The target is a YgjP-like metallopeptidase domain-containing protein from Methanococcoides.

Target sequence: MNSDHRIGINGIDIPYSLSHRKVKRARLEFRAGRLNVVVPKSFPDHEQLILRHKLWVYRRYTDSLATIENAASKKLVGRSDGEFRDLVLSFTNKMADELGVMPDKVTFRKMRTKWGSCSSAGRLNFNRHLMHLPEDLVEYVVFHEMAHLIELRHSPRFWQMIDSRFEDRSH

Starting minibinder: MTREERRRRRRRRIQAALQRLLSALQAFERAADGDDDEDTEEAQVEVRRAMEELWAAMNDSSLDA

Co-folded model of the target and the binder:
Amino acid sequence: MNSDHRIGINGIDIPYSLSHRKVKRARLEFRAGRLNVVVPKSFPDHEQLILRHKLWVYRRYTDSLATIENAASKKLVGRSDGEFRDLVLSFTNKMADELGVMPDKVTFRKMRTKWGSCSSAGRLNFNRHLMHLPEDLVEYVVFHEMAHLIELRHSPRFWQMIDSRFEDRSH
Amino acid sequence: MTREERRRRRRRRIQAALQRLLSALQAFERAADGDDDEDTEEAQVEVRRAMEELWAAMNDSSLDA
Repeated sequence: MNSDHRIGINGIDIPYSLSHRKVKRARLEFRAGRLNVVVPKSFPDHEQLILRHKLWVYRRYTDSLATIENAASKKLVGRSDGEFRDLVLSFTNKMADELGVMPDKVTFRKMRTKWGSCSSAGRLNFNRHLMHLPEDLVEYVVFHEMAHLIELRHSPRFWQMIDSRFEDRSH
Repeated sequence: MTREERRRRRRRRIQAALQRLLSALQAFERAADGDDDEDTEEAQVEVRRAMEELWAAMNDSSLDA
């Protein structure tokens, strides 16, 4: 289905699907690494629509290629306990410099319902199951708990910190 | 949908996928300890599925024209 349409952008041939639907506005969607172009039933030039947004399309497609290559390594990661602790502490130290805060203590244990926690006293707990995850997911969880050293509640300020670091900036 | 609404939806999908992944890893560990190869393989499939959903939540996007 997706192999029927292609468009050249910045020297890359980008495959896409085209759907004519009962919609008022055309839309570009990126799902599962594929560009889906959704247009009204009588839309005259979907290729011009795509080219009008070529930077967005190019960035999403090239990001998806990188993601597909990383998906080939979407295995659980083999690490020793020492390697895992070193990784988490490395992230913690880097983020402490970035945020201007230091945790009181960092500990590791298996946790039934959480990937990590932060007490009001500044003690960080990390779930040992993180040792099995790719580094970027470990980083996400570590930053989530480090941000609680500044903002204990899931307030707008807390989410602003998360979004600033991990927002969709793959322009 | 507004930019803030898309950000909230993305955060919810990521958090849900992370929670699903944790449950799958715990099930995998229990199955491996229980010496049941079929349960272990089923748990591995669930881990892979949870990882795929997490990556999808982090990378899916749309642009209204």

Every structure and binding outcome described here was computed, and none was measured.

The first mutant carried R10K, in the binder's first helix, where R10 hydrogen-bonded to the backbone of target F166. The edit was predicted to be neutral, and the starting design was kept. The lysine found no lasting partner, which suggested that the arginine's hydrogen bond contributed little.

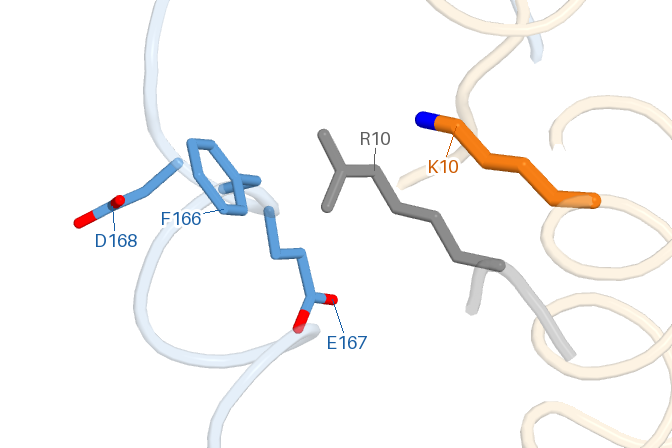
R10K is shown near target F166, E167 and D168, with the old side chain in gray, the new one in orange and target residues in blue. The close-ups each come from a single predicted structure, whose polar contacts are dashed; the text goes by what most predictions agree on, which may be fewer bonds.

Q26K altered a glutamine farther along that helix, which lay against target R112 and hydrogen-bonded to the backbone of target M111 and R112. This edit was predicted to be deleterious. The mutant could not be placed reliably on the target, so its contacts were unknown. A positive charge may have been unwelcome near target K110 and R112.

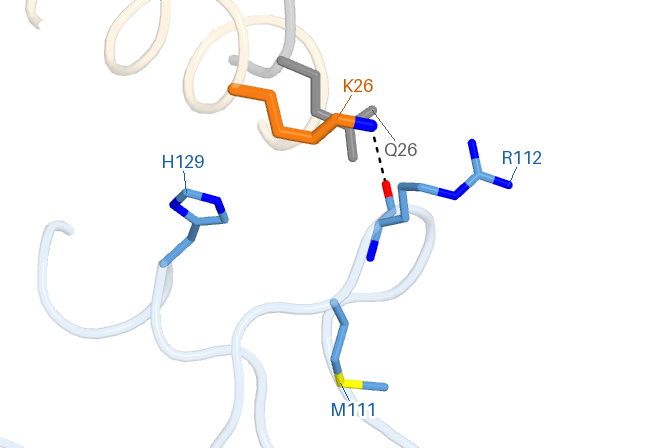
Q26K is shown with target M111, R112 and H129.

In R11L+Q26M+N59Q, the same glutamine changed along with R11, which rested on target W159 and formed a salt bridge with target D163, and N59, which grazed target T67 from the second helix. The combination was predicted to be strongly deleterious. Again no trustworthy bound structure emerged, and the loss could not be assigned to any one edit.

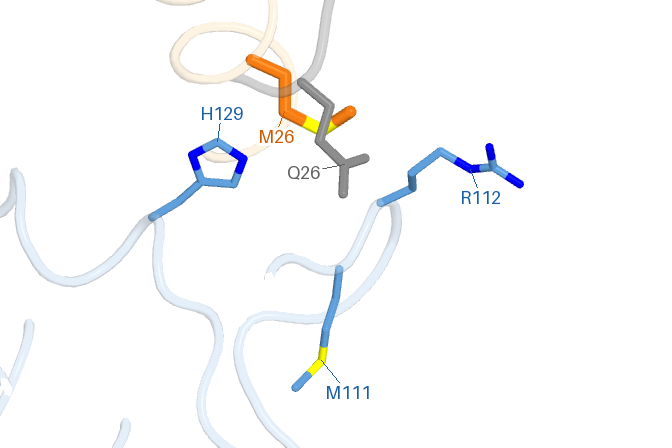
Q26M is shown with target M111, R112 and H129.

R7T+Q19M+L25I lay entirely in the first helix. R7 had a salt bridge with target E167, Q19 brushed target T113 and W115, and L25 sat against target L76 and W115. The prediction for this mutant was deleterious. T7 lost the salt bridge, M19 remained marginal, and I25 kept target W115 but exchanged L76 for H129. Branching close to the backbone, as in threonine and isoleucine, tends to disfavor a helix, although the cause here was not isolated.

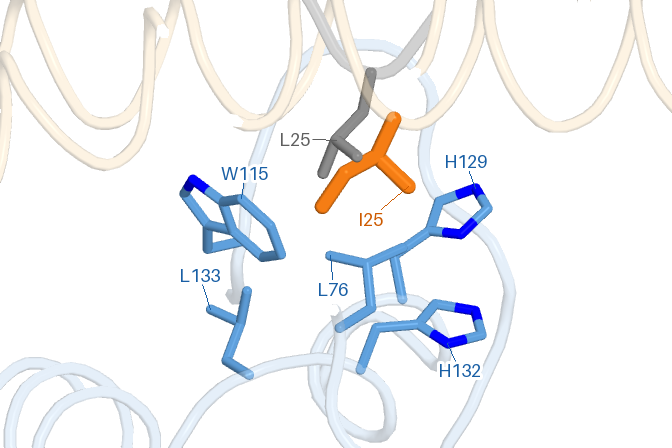
L25I is shown among target L76, W115, H129, H132 and L133.

F28W enlarged a first-helix residue that had no persistent contact with the target. It was predicted to be beneficial, and the mutant became the best design so far. The tryptophan reached target L76, probably because its larger ring could cover nonpolar surface that phenylalanine had missed. Elsewhere, binder R6 came to lie against target R27.

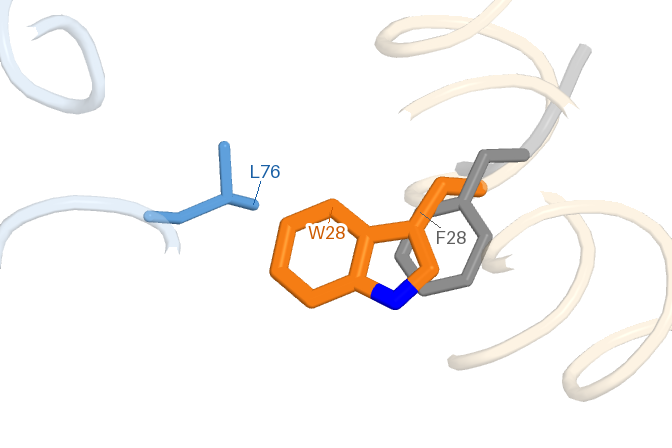
F28W is shown beside target L76.

With W28 in place, R11F+Q26L replaced the arginine at target W159 and D163 and the glutamine bonded to the backbone of target M111 and R112. The pair was predicted to be neutral and was not retained. F11 lay against target W159, I162 and D163, L26 still touched target R112, and binder R7 and R10 took up salt bridges with target D163. Nonpolar contact and neighboring arginines may have compensated for the lost bonds, so Q26 was apparently replaceable in some settings.

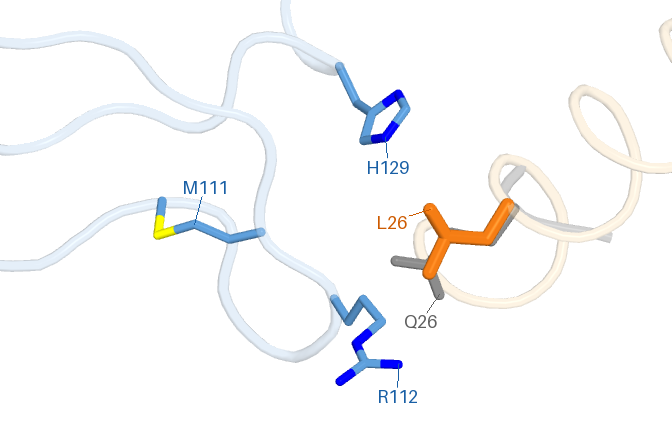
Q26L is shown with target M111, R112 and H129.

M58S+S62Q changed a second-helix methionine that covered target L137 and Y140, together with a serine in the binder's short strand that touched target E29. This mutant was predicted to be deleterious. Q62 added contact with target R27, but S58 no longer held on to the target. The likeliest explanation was that a small, polar serine left the hydrophobic patch uncovered.

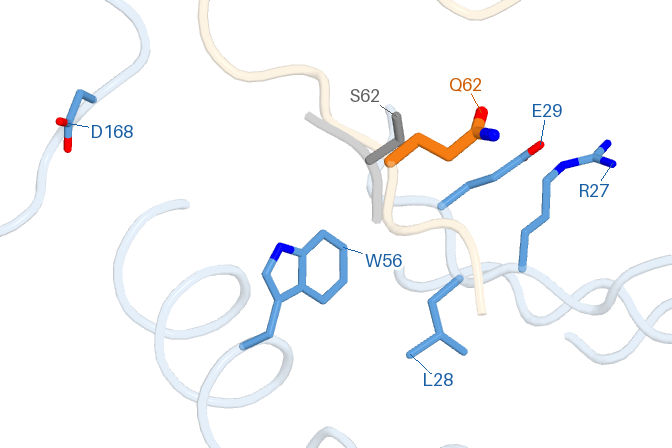
S62Q is shown with target R27, L28, E29 and W56.

S61D placed an acid in the strand, where S61 paired backbone to backbone with target F30 and hydrogen-bonded to target R60. The predicted effect was neutral, leaving the best design so far unchanged. D61 preserved the pairing, formed a salt bridge with target R60 and hydrogen-bonded to target W56. The cost of stripping water from a charged group may have canceled these gains.

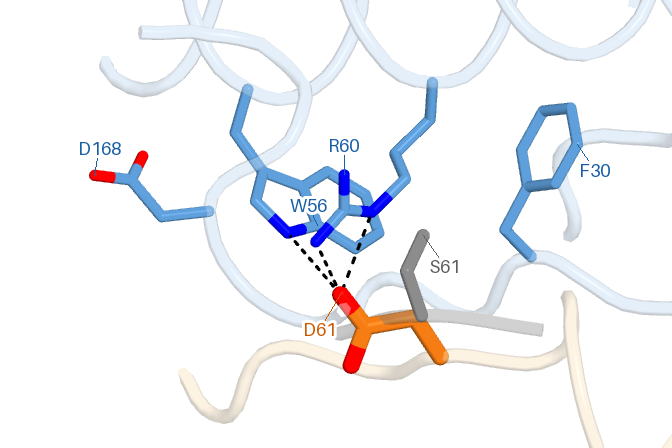
S61D is shown with target F30, W56 and R60.

R7I+D60T removed the arginine paired with target E167 and a loop aspartate that touched target F30 and R31 and hydrogen-bonded to the backbone of target A32. Together the edits were predicted to be neutral, and neither was kept. I7 rested against target D163, while T60 retained only target R31. Neither original polar interaction seemed essential, which made the lost salt bridge a doubtful explanation for the earlier R7T mutant.

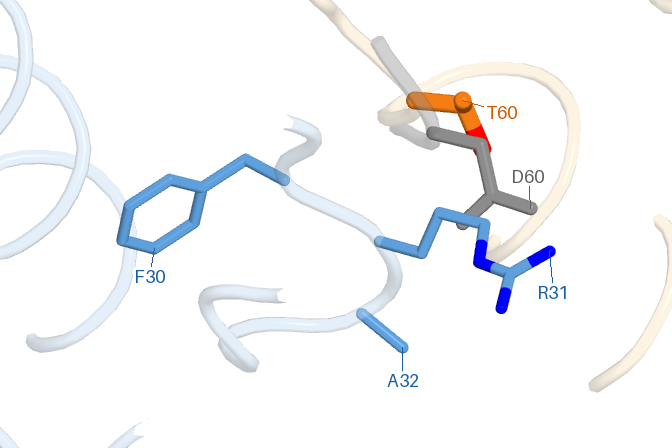
D60T is shown with target F30, R31 and A32.

R10K+L25N combined the edit beside the backbone of target F166 with replacement of the leucine lying against target L76 and W115. A strongly deleterious effect was predicted. K10 again lacked a regular partner, and N25 only skimmed target L76, W115, H129 and L133. Because R10K alone had been neutral in the starting design, L25N was the probable cause. An amide facing this largely nonpolar surface would give up water and gain little in return.

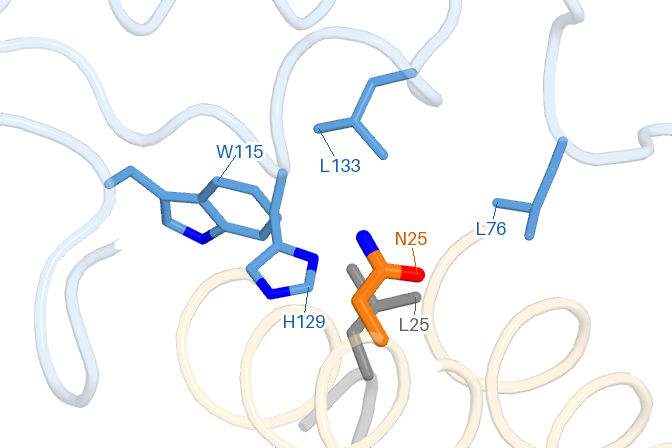
L25N is shown among target L76, W115, H129 and L133.

W55Y+A56L changed adjacent residues of the second helix, where W55 touched target T67 and A56 made no sustained contact. The pair was predicted to be strongly beneficial, and both edits joined W28 in the best design so far. Y55 fitted against target T67, K74, D136 and L137 and hydrogen-bonded to K74 and D136, while L56 reached target A32, T67 and I68. The tyrosine hydroxyl probably suited the charged edge of this patch, and leucine seemed to fill space left empty by alanine. Their separate shares were unknown.

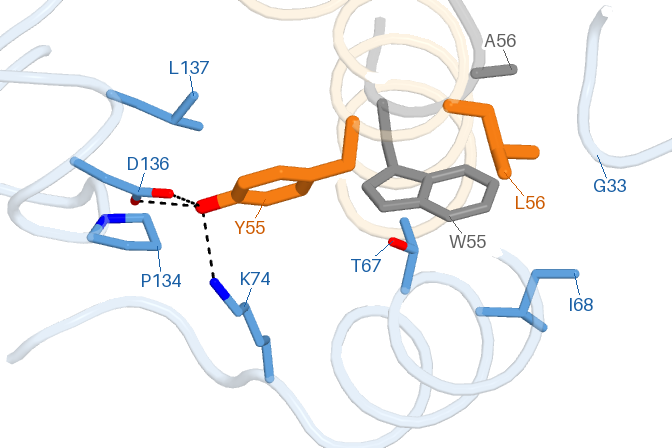
W55Y+A56L is shown with target T67, I68, K74, D136 and L137.

I14Y+E29L+A65K touched three separate sites. I14 lay against target Y140, and binder E29 formed a salt bridge with target K110 and a hydrogen bond with target H129. The terminal A65 paired with the backbone of target A26 and touched target L49. This set was predicted to be strongly deleterious. Y14 and K65 kept similar partners, but L29 traded its polar bonds for contact with target H129 and H132. Binder M51 and M58 also lost target L137. The missing salt bridge, or helices displaced by the bulkier tyrosine, could have been responsible.

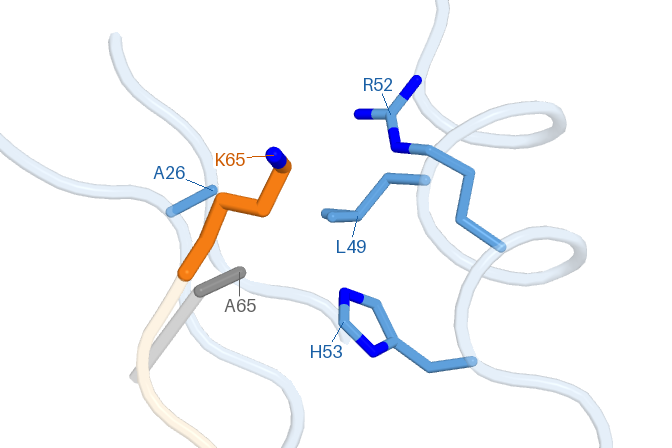
A65K is shown with target A26, L49, R52 and H53.

L18W+Q44E+R48L involved both helices. L18 sat against target W115 and Y140, with a backbone hydrogen bond to W115. Q44 had no stable contact, and R48 only brushed target A71, A72 and K74. The mutant was predicted to be beneficial, and all three edits were carried forward. W18 preserved the leucine's interactions and extended to target L137 and V141, while E44 met target L76 and L48 met target K75. Fuller occupation of the hydrophobic site and removal of a positive charge near the target's lysines were both plausible reasons, but no edit was tested alone.

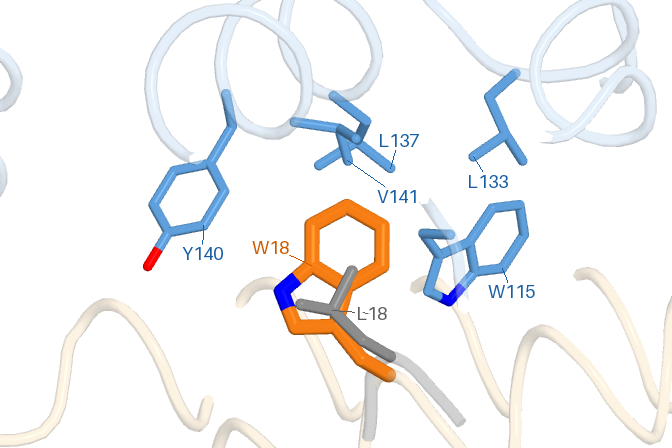
L18W is shown among target W115, L133, L137, Y140 and V141.

N59Q+S61D+D64L lay in and just before the strand. N59 now hydrogen-bonded to target R60 and touched target T67, S61 bonded to target F30 and R60, and D64 grazed target R25, A26 and R27. The outcome was predicted to be neutral, so the edits were dropped. Q59 bonded to target T67 instead, D61 formed its salt bridge with target R60, and L64 leaned on target R25. These rearrangements probably exchanged interactions of similar value.

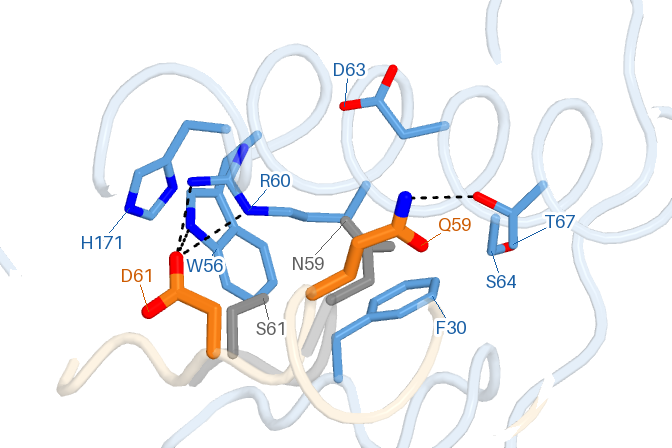
S61D+N59Q is shown with target F30, W56, R60, D63 and T67.

E52A+S61D joined the same strand edit, beside target F30 and R60, to the shortening of a second-helix glutamate that touched target A71. The prediction was neutral, and the best design so far stood. A52 made only glancing contact with target T67 and A71, and D61 behaved as before. The glutamate therefore appeared dispensable.

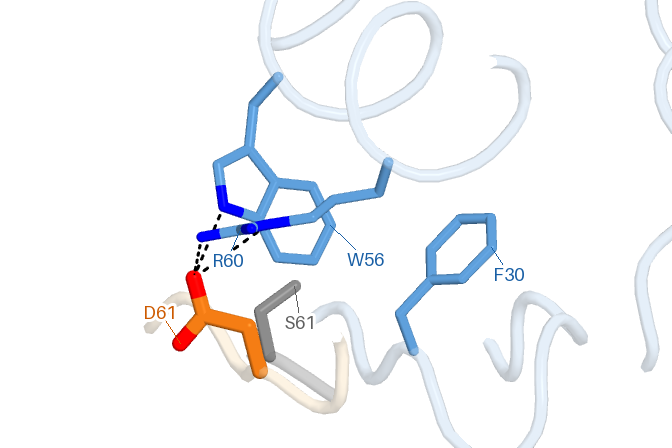
S61D is shown with target F30, W56 and R60.

M58F+S61D+S62V replaced the methionine over target L137 and Y140 and both strand serines, which lay by target E29, F30 and R60. This combination was predicted to be neutral and was set aside. F58 retained target Y140, D61 again paired with target R60, and V62 touched target R27 and E29. The contrast with M58S+S62Q supported a need for nonpolar bulk at position 58, although position 62 also differed.

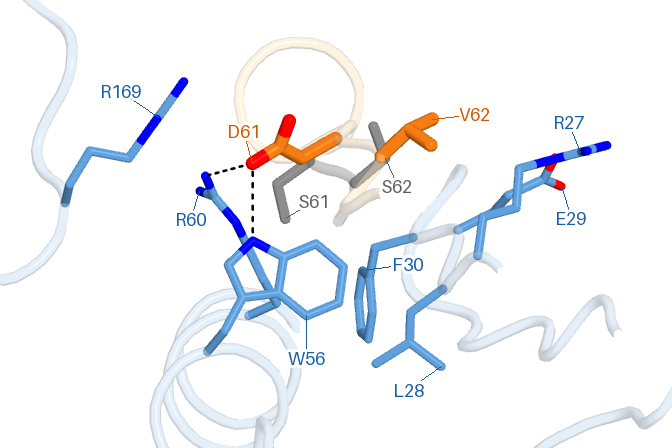
S61D+S62V is shown with target R27, E29, F30, W56 and R60.

L25V+M51I+A65L exchanged one nonpolar residue for another at each site. L25 contacted target W115, H129, H132 and L133, M51 contacted target K74, P134 and L137, and A65 lay by target R25, A26 and L49. The net effect was predicted to be neutral, and the mutant was not adopted. V25 kept only target H129 and I51 largely withdrew, whereas L65 added target R27 and H53. Terminal gains may have offset the helical losses. The tolerance of valine also cast doubt on branching as the trouble with the earlier L25I mutant.

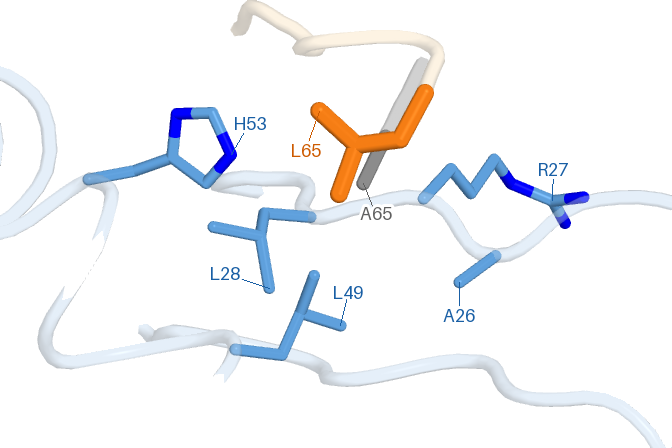
A65L is shown with target A26, R27, L49 and H53.

R6W+R10K+D64L changed residues near both ends of the binder. R6 lay against the similarly charged target R27, R10 now formed a salt bridge with target D168, and D64 skimmed target R25, A26 and R27. These edits were predicted to be neutral and were not kept. W6 and K10 made only faint contacts, and L64 rested on target R25. Relief of repulsion may have balanced the lost salt bridge, or these peripheral positions may simply have mattered little.

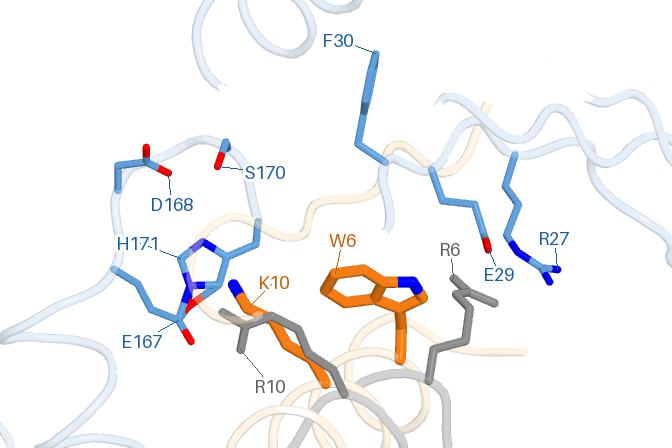
R10K+R6W is shown with target R27, E29, F30, E167 and D168.

The best design overall carried L18W+F28W+Q44E+R48L+W55Y+A56L. It was predicted to bind far better than the starting design, and its interface was modelled with confidence.

Final sequence: MTREERRRRRRRRIQAAWQRLLSALQAWERAADGDDDEDTEEAEVEVLRAMEELYLAMNDSSLDA

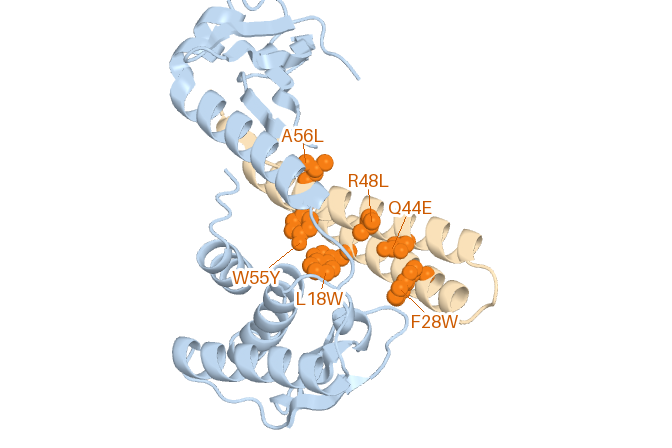
The whole final complex is shown with the target in pale blue, the binder in pale orange and side chains that differ from the start as orange spheres.

The predictions favored a binder that covered the target's hydrophobic surface around W115, L133, L137 and Y140 with large nonpolar side chains. Binder W18, L21, L22, L25, M51, L54 and M58 supplied that cover, and tryptophan at position 28 extended it to target L76. The largest predicted gain came from tyrosine at 55, hydrogen-bonded to target D136, together with leucine at 56, against target A32 and I68. Glutamate at 44 and leucine at 48 accompanied W18 in another gain.

Around this core, the models retained binder Q26 at the backbone of target M111 and R112, binder E29 at target K110, and backbone pairing of binder residues 61, 63 and 65 with target F30, L28 and A26. Extra side-chain contacts along that strand, and edits to the arginines near the binder's N terminus, brought no predicted advantage. The predictions argued against lysine at 26 and, less directly, against small polar residues at 25 or 58 and the combination I14Y+E29L+A65K.